Side-chain swaps in a minibinder against a bacterial DUF5678 domain-containing protein

The site on this bacterial DUF5678 domain-containing protein mixes methionine, phenylalanine and leucine side chains with charged groups, spread over helices, strands and loops. A binder has to cover the nonpolar surface while leaving polar groups either paired or in water. The starting design is a helical minibinder of 81 residues.

Target sequence: MKLPTTNEEMEAIYNRYVKPLEGQYWGKFVAVCLDGRVLLGDDELQLFQEALHQFGSGNFVMMRVGLKAVGKIR

Starting binder sequence: QSEEEKEQFVNAILNNVYWQLPDDEKEEFQEIYDKVEENEDGDLEELLEALEELIEEVDNEDAKIILEDAYETIKSLIESQ

In silico complex, binder last:
Amino acid sequence: MKLPTTNEEMEAIYNRYVKPLEGQYWGKFVAVCLDGRVLLGDDELQLFQEALHQFGSGNFVMMRVGLKAVGKIR
Amino acid sequence: QSEEEKEQFVNAILNNVYWQLPDDEKEEFQEIYDKVEENEDGDLEELLEALEELIEEVDNEDAKIILEDAYETIKSLIESQ
């Protein structure tokens, strides 16, 4: 299976649904359904399994709140 | 649980890694992913070896952390078998 979501789509999803969580949930794993539903968790595999059950295969992406190597001064 | 579920989990991890990586590292990471996928029966241990090599080569500290997280998560998946 190839990478299913473009960089632009991942960025849009993060900014829309995950960025508001940064203040409270920094470092948490998050599963974001393409319709905007969000699940949070401390265990990535368990979260994925729950998201697969609730959202269905191919309908969500896995992210982590606040973790991205972006255009900051390194 | 299932082989299909494991494959989907690994692909979700790799997609997030790709997005999280700085532009300079994305191309190199994609080449590793494509090489593993090209084998059809993609061996997760081959993927772990490739990640290990990339982690050693990368100078960006944030990129190292992202790749190390993916490495450990995929390794845990294999060991939970």

All structures and all shifts in binding described here are computed, and none has been checked by experiment. Each variant is made from the running best and compared with it. Target residues are always marked as such, and all others belong to the binder.

1. p.Thr73Ser is predicted to be advantageous. On helix 4, threonine only grazes target Glu44, whereas serine hydrogen-bonds to it, perhaps because the unbranched side chain orients its hydroxyl more freely. Ile13 also comes against that glutamate. This variant becomes the running best.

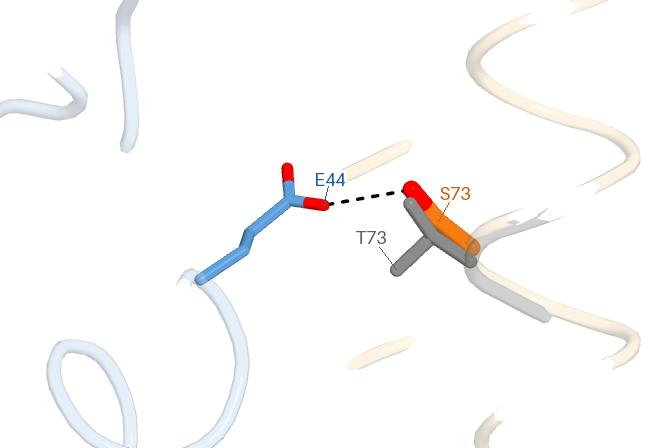
p.Thr73Ser beside target Glu44, with the old side chain in gray, the new one in orange and the target in blue. Throughout, dashed lines are the polar contacts of just the one model drawn; the text follows the consensus of the predictions, so the two can differ.

2. With p.Gln1Met/p.Asp62Glu, the modelled interface improves. The N-terminal glutamine hardly reaches target Gln49, but methionine lies against target Leu45, Phe48 and Gln49. Position 62 meets target Ala69 either way. Added nonpolar contact is the likelier cause, though the swaps are not separated. Both are carried forward.

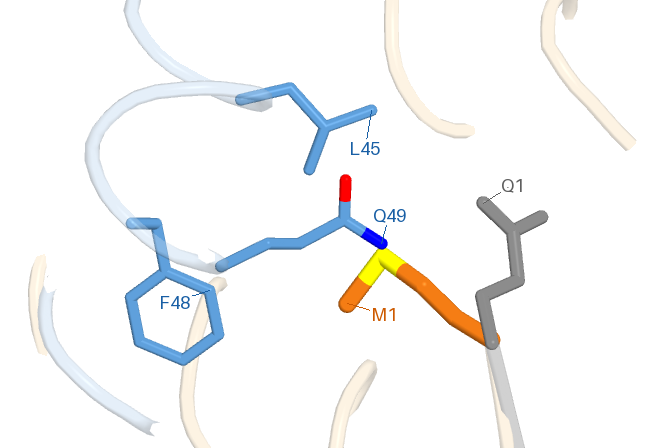
p.Gln1Met with target Leu45, Phe48 and Gln49.

3. The variant p.Gln8Glu/p.Ala12Leu/p.Asn16Arg is expected to be a stronger binder. All three swaps lie on helix 1. Where alanine meets only target Met62, Leu12 also reaches target Phe48 and Phe60. Arg16 gives up asparagine's contact with target Met10, runs along target Met62, Met63 and Arg64, and forms a salt bridge with target Glu44. Glu8 keeps a hydrogen bond to target Ser57 and adds one to the backbone of target Gly58. Burial and polar pairing may both contribute, and all three swaps are kept.

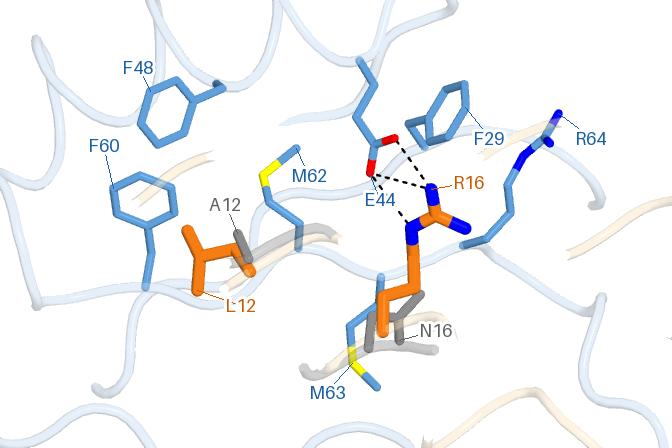
p.Ala12Leu/p.Asn16Arg among target Glu44, Phe48, Phe60, Met62, Met63 and Arg64.

4. p.Asn15Tyr/p.Trp19Ser/p.Glu62Thr is expected to hurt. Trp19, on helix 1, contacts target Met10, Tyr14, Met63 and Lys68 and hydrogen-bonds to target Glu11, while serine retains only target Met10. Tyr15 turns toward the target's N-terminus, and Thr62 loses target Ala69. Removing the broad indole ring plausibly costs most. The running best stands.

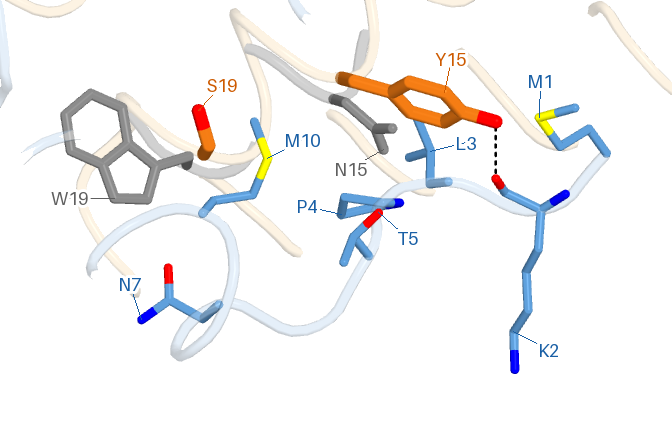
p.Asn15Tyr/p.Trp19Ser near target Met1, Leu3, Pro4, Thr5 and Met10.

5. The modelled interface deteriorates with p.Gln20Glu/p.Lys26Leu/p.Tyr33Phe/p.Ser80His. Glu20 lacks glutamine's hydrogen bonds to the backbone of target Leu67 and Ala69, and Trp19 loses its bond to target Glu11. His80 gains contact with target Leu45, apparently too little to compensate, while Leu26 and Phe33 have no lasting partner on the target. None is kept.

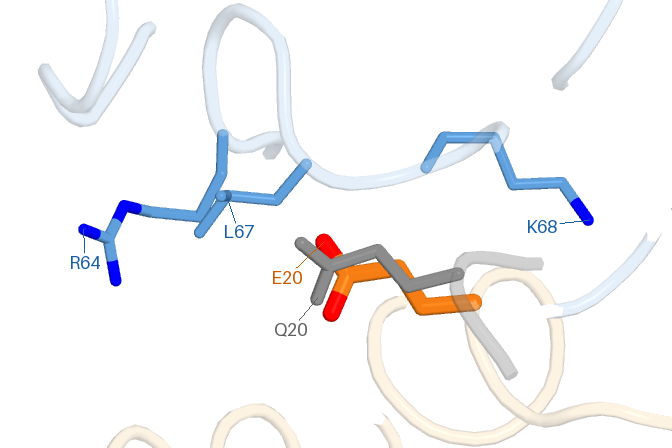
p.Gln20Glu with target Arg64, Leu67 and Lys68.

6. p.Ile13Arg/p.Trp19His/p.Leu21Val/p.Ser73Phe is predicted to be severely damaging. The binder shifts, and His19 sits by target Thr6, Asn7 and Met10, abandoning most of tryptophan's partners. Phe73 cannot make serine's hydrogen bond to target Glu44, and Val21 is out of steady contact. A new salt bridge from Arg13 to target Glu44 does not rescue the variant, which is dropped.

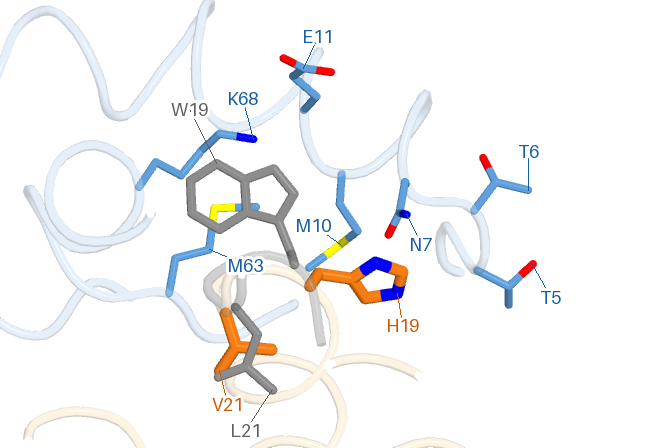
p.Trp19His/p.Leu21Val near target Thr6, Asn7, Met10, Glu11, Met63 and Lys68.

7. The variant p.Glu5Gln/p.Glu8Pro/p.Arg16Tyr is expected to be a much weaker binder. It cannot be placed reliably on the target, so its contacts are unknown. On chemical grounds, proline may distort helix 1, and tyrosine cannot replace arginine's salt bridge with target Glu44. The running best is unchanged.

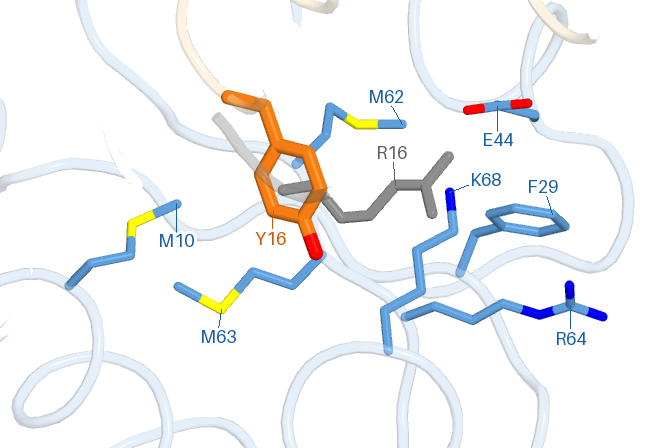
p.Arg16Tyr with target Glu44, Met62, Met63 and Arg64.

8. p.Glu5Ile/p.Leu12Lys/p.Ser76Asn is predicted to be tolerated, with no clear gain. Lys12 keeps leucine's contacts with target Phe48, Phe60 and Met62 and hydrogen-bonds to the backbone of target Phe60, so its hydrocarbon stem seems able to stand in for leucine. Ile5 adds contact with target Phe48, and Asn76 stays peripheral. The swaps are not adopted.

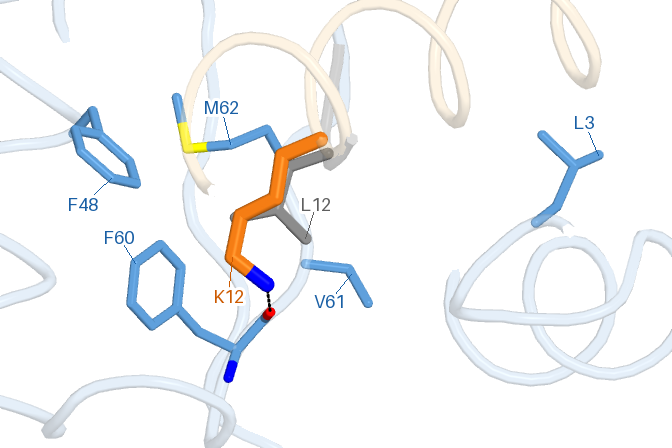
p.Leu12Lys among target Phe48, Phe60 and Met62.

9. With p.Met1Phe/p.Leu21Ile/p.Asp69Met/p.Leu77Pro, the modelled interface deteriorates sharply. Met69 still touches target Arg64 but forfeits aspartate's salt bridge, and Trp19 loses its hydrogen bonds to target Glu11 and Lys68. Phe1 adds target Leu45, while positions 21 and 77 remain marginal. The lost charge pair and a proline within helix 4 are both plausible causes. The variant is discarded.

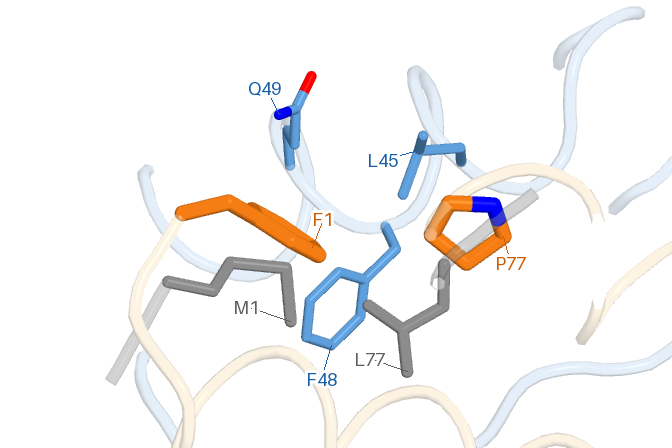
p.Met1Phe/p.Leu77Pro beside target Leu45, Phe48 and Gln49.

10. p.Asn11Val/p.Ser76Thr leaves predicted binding about level. Position 11 makes no persistent contact in either form. Thr76 and Met1 settle against target Leu45 without evident benefit, so the running best stays.

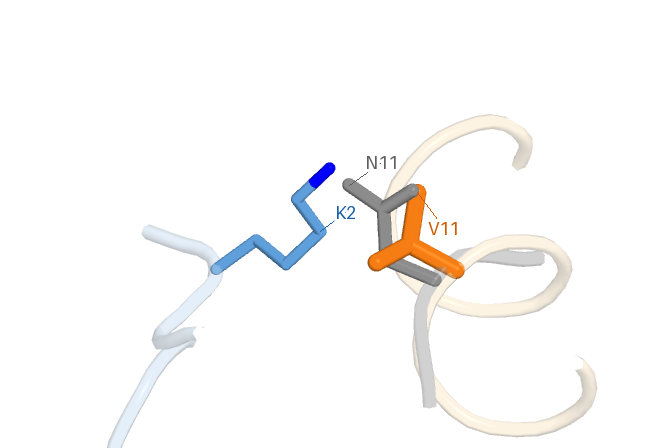
p.Asn11Val with target Lys2.

11. p.Leu12Glu/p.Leu77Tyr is predicted to be damaging. Glu12 hydrogen-bonds to the backbone of target Met62 but loses target Phe60. The binder shifts, and Glu8 loses its bond to target Gly58, although Tyr77 now rests on target Leu45. Stripping water from a carboxylate in a nonpolar patch may be the cost. Neither swap is kept.

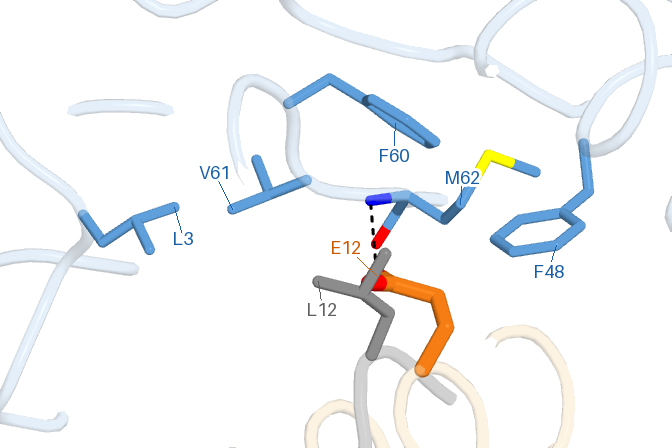
p.Leu12Glu among target Phe48, Phe60 and Met62.

12. The variant p.Phe9Met/p.Lys26Gln is expected to be a weaker binder. Phe9, on helix 1, spans target Glu44, Leu45 and Phe48, and methionine holds only the latter two. Gln26 removes a positive charge near target Lys68, which should be favorable in principle, so suspicion falls on the missing aromatic ring. The pair is set aside.

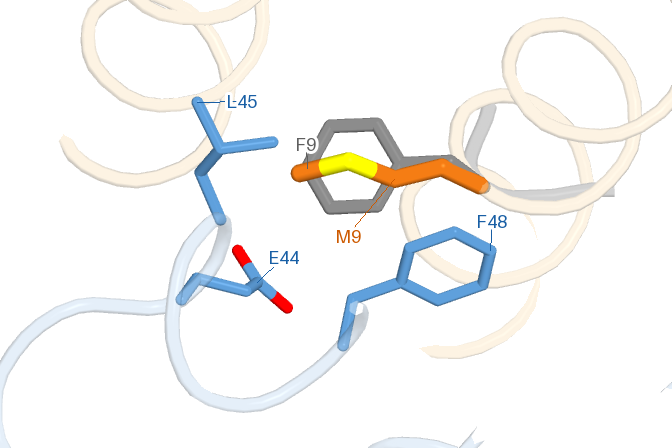
p.Phe9Met with target Glu44, Leu45 and Phe48.

13. p.Gln20Leu is expected to make little difference. At the end of helix 1, hydrogen bonds to the target backbone give way to leucine's contacts with target Leu67 and Lys68. Trp19 also loses its backbone bond to target Lys68. Polar losses and nonpolar gains appear to balance, and the running best holds.

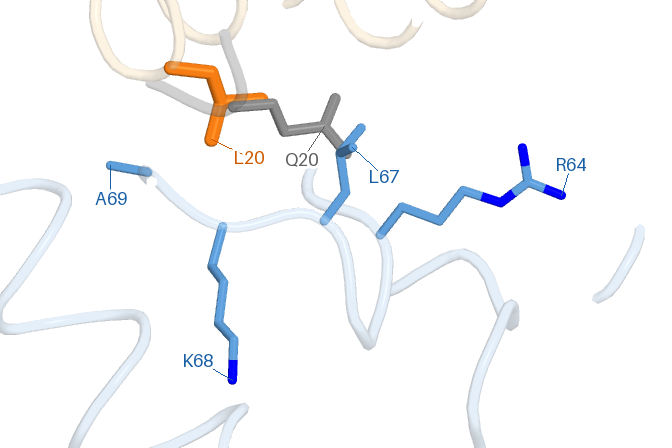
p.Gln20Leu beside target Arg64, Leu67, Lys68 and Ala69.

14. p.Leu12Tyr is expected to hurt. Tyrosine retains leucine's partners, reaches target Pro4 and hydrogen-bonds to the backbone of target Gly58. These contacts do not explain the result, though the rigid ring may be too bulky here. Leucine stays.

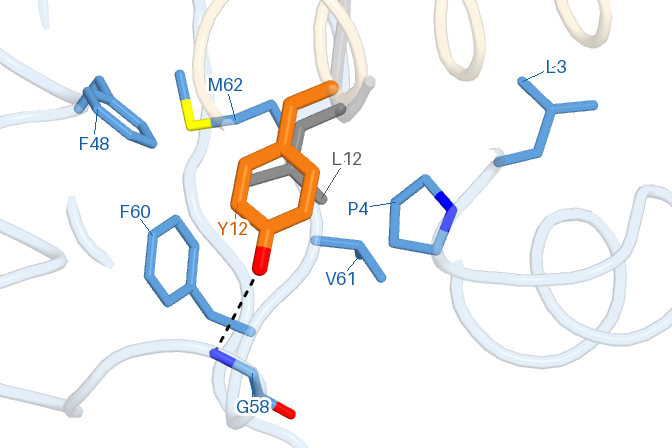
p.Leu12Tyr among target Pro4, Phe48, Gly58, Phe60 and Met62.

15. Under p.Leu12Asn/p.Pro22Glu/p.Lys26Arg, the modelled interface deteriorates. Asn12 bonds to the backbone of target Met62 but no longer covers target Phe48 and Phe60, probably because it is too short and polar. In the loop after helix 1, Glu22 loosens proline's contact with target Ala69, and Arg26 only brushes target Asn7. None is carried forward.

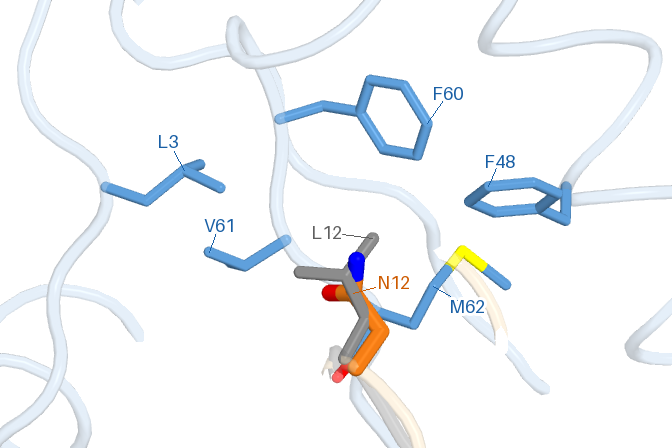
p.Leu12Asn with target Phe48, Phe60 and Met62.

16. p.Gln20Leu/p.Glu25His/p.Glu37Ile/p.Asn39Ala is expected to help. Leu20 again trades hydrogen bonds for contact with target Leu67 and Lys68. Arg16 gains a hydrogen bond to the backbone of target Met62, and Asp69 reaches target Leu67. The other swaps, in helix 2 and the following loop, have no stable target contact before or after. Since Leu20 alone is neutral, they presumably act indirectly, in a way the contacts do not reveal. This variant becomes the running best.

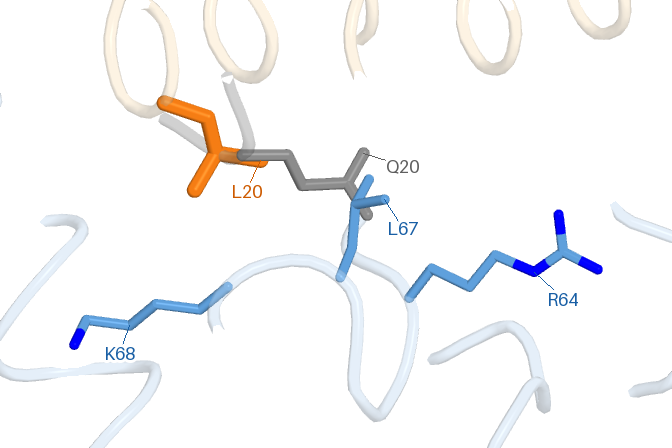
p.Gln20Leu with target Arg64, Leu67 and Lys68.

17. The variant p.Leu12Arg/p.Tyr18Leu/p.Leu20Ile/p.Ile66Pro is expected to be a weaker binder. Arg12 leaves target Phe48 and Phe60 for target Leu3, Pro4 and Val61, and Leu18 nearly loses tyrosine's contact with target Asn7. Ile20 keeps leucine's partners and adds target Ala69. Pro66 makes no steady contact but may disturb helix 4, so the cause could be shared. The swaps are dropped.

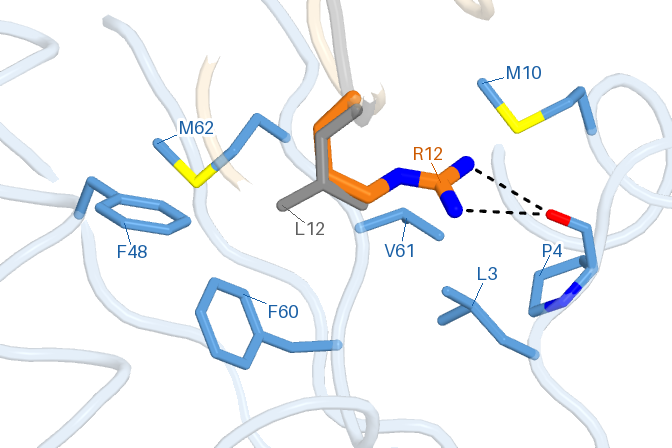
p.Leu12Arg among target Leu3, Pro4, Phe48, Phe60, Val61 and Met62.

The best design overall is variant 16, which is expected to be a much stronger binder than the starting design. It combines the swaps of variants 1, 2, 3 and 16.

Final binder sequence: MSEEEKEEFVNLILNRVYWLLPDDHKEEFQEIYDKVIEAEDGDLEELLEALEELIEEVDNEEAKIILEDAYESIKSLIESQ

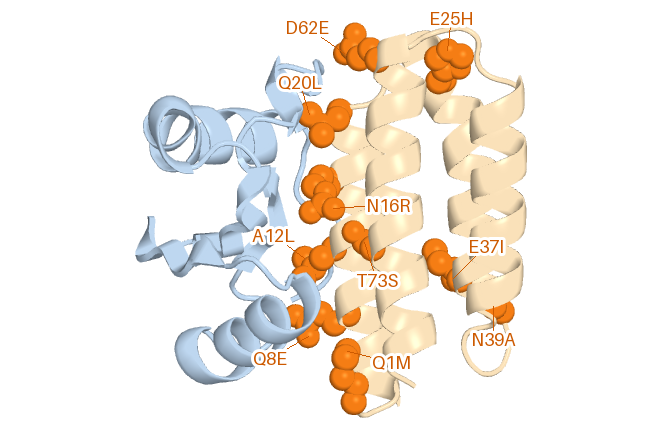
The whole final complex, with the target in pale blue, the binder in pale orange and side chains that differ from the start as orange spheres.

The predictions favor an interface carried by helix 1. Position 12 does best with an aliphatic side chain covering target Phe48, Phe60 and Met62. Leucine suits it and lysine appears tolerable, whereas tyrosine fares worse, as do combinations containing glutamate, asparagine or arginine there. Aromatic rings are favored at Phe9, against target Leu45 and Phe48, and at Trp19, which combines broad contact with a hydrogen bond to target Glu11. Methionine suits position 1, and position 20 accepts glutamine or leucine.

Around these residues, the predictions favor matched polar partners: Arg16 and the small hydroxyl of Ser73 for target Glu44, Asp69 for target Arg64, and Glu8 for target Ser57 and Gly58. Mostly on the evidence of combined swaps, they argue against shrinking Trp19, removing either salt bridge or placing proline within helix 1 or helix 4. Extra contact alone, such as more coverage of target Leu45, does not reliably improve predicted binding.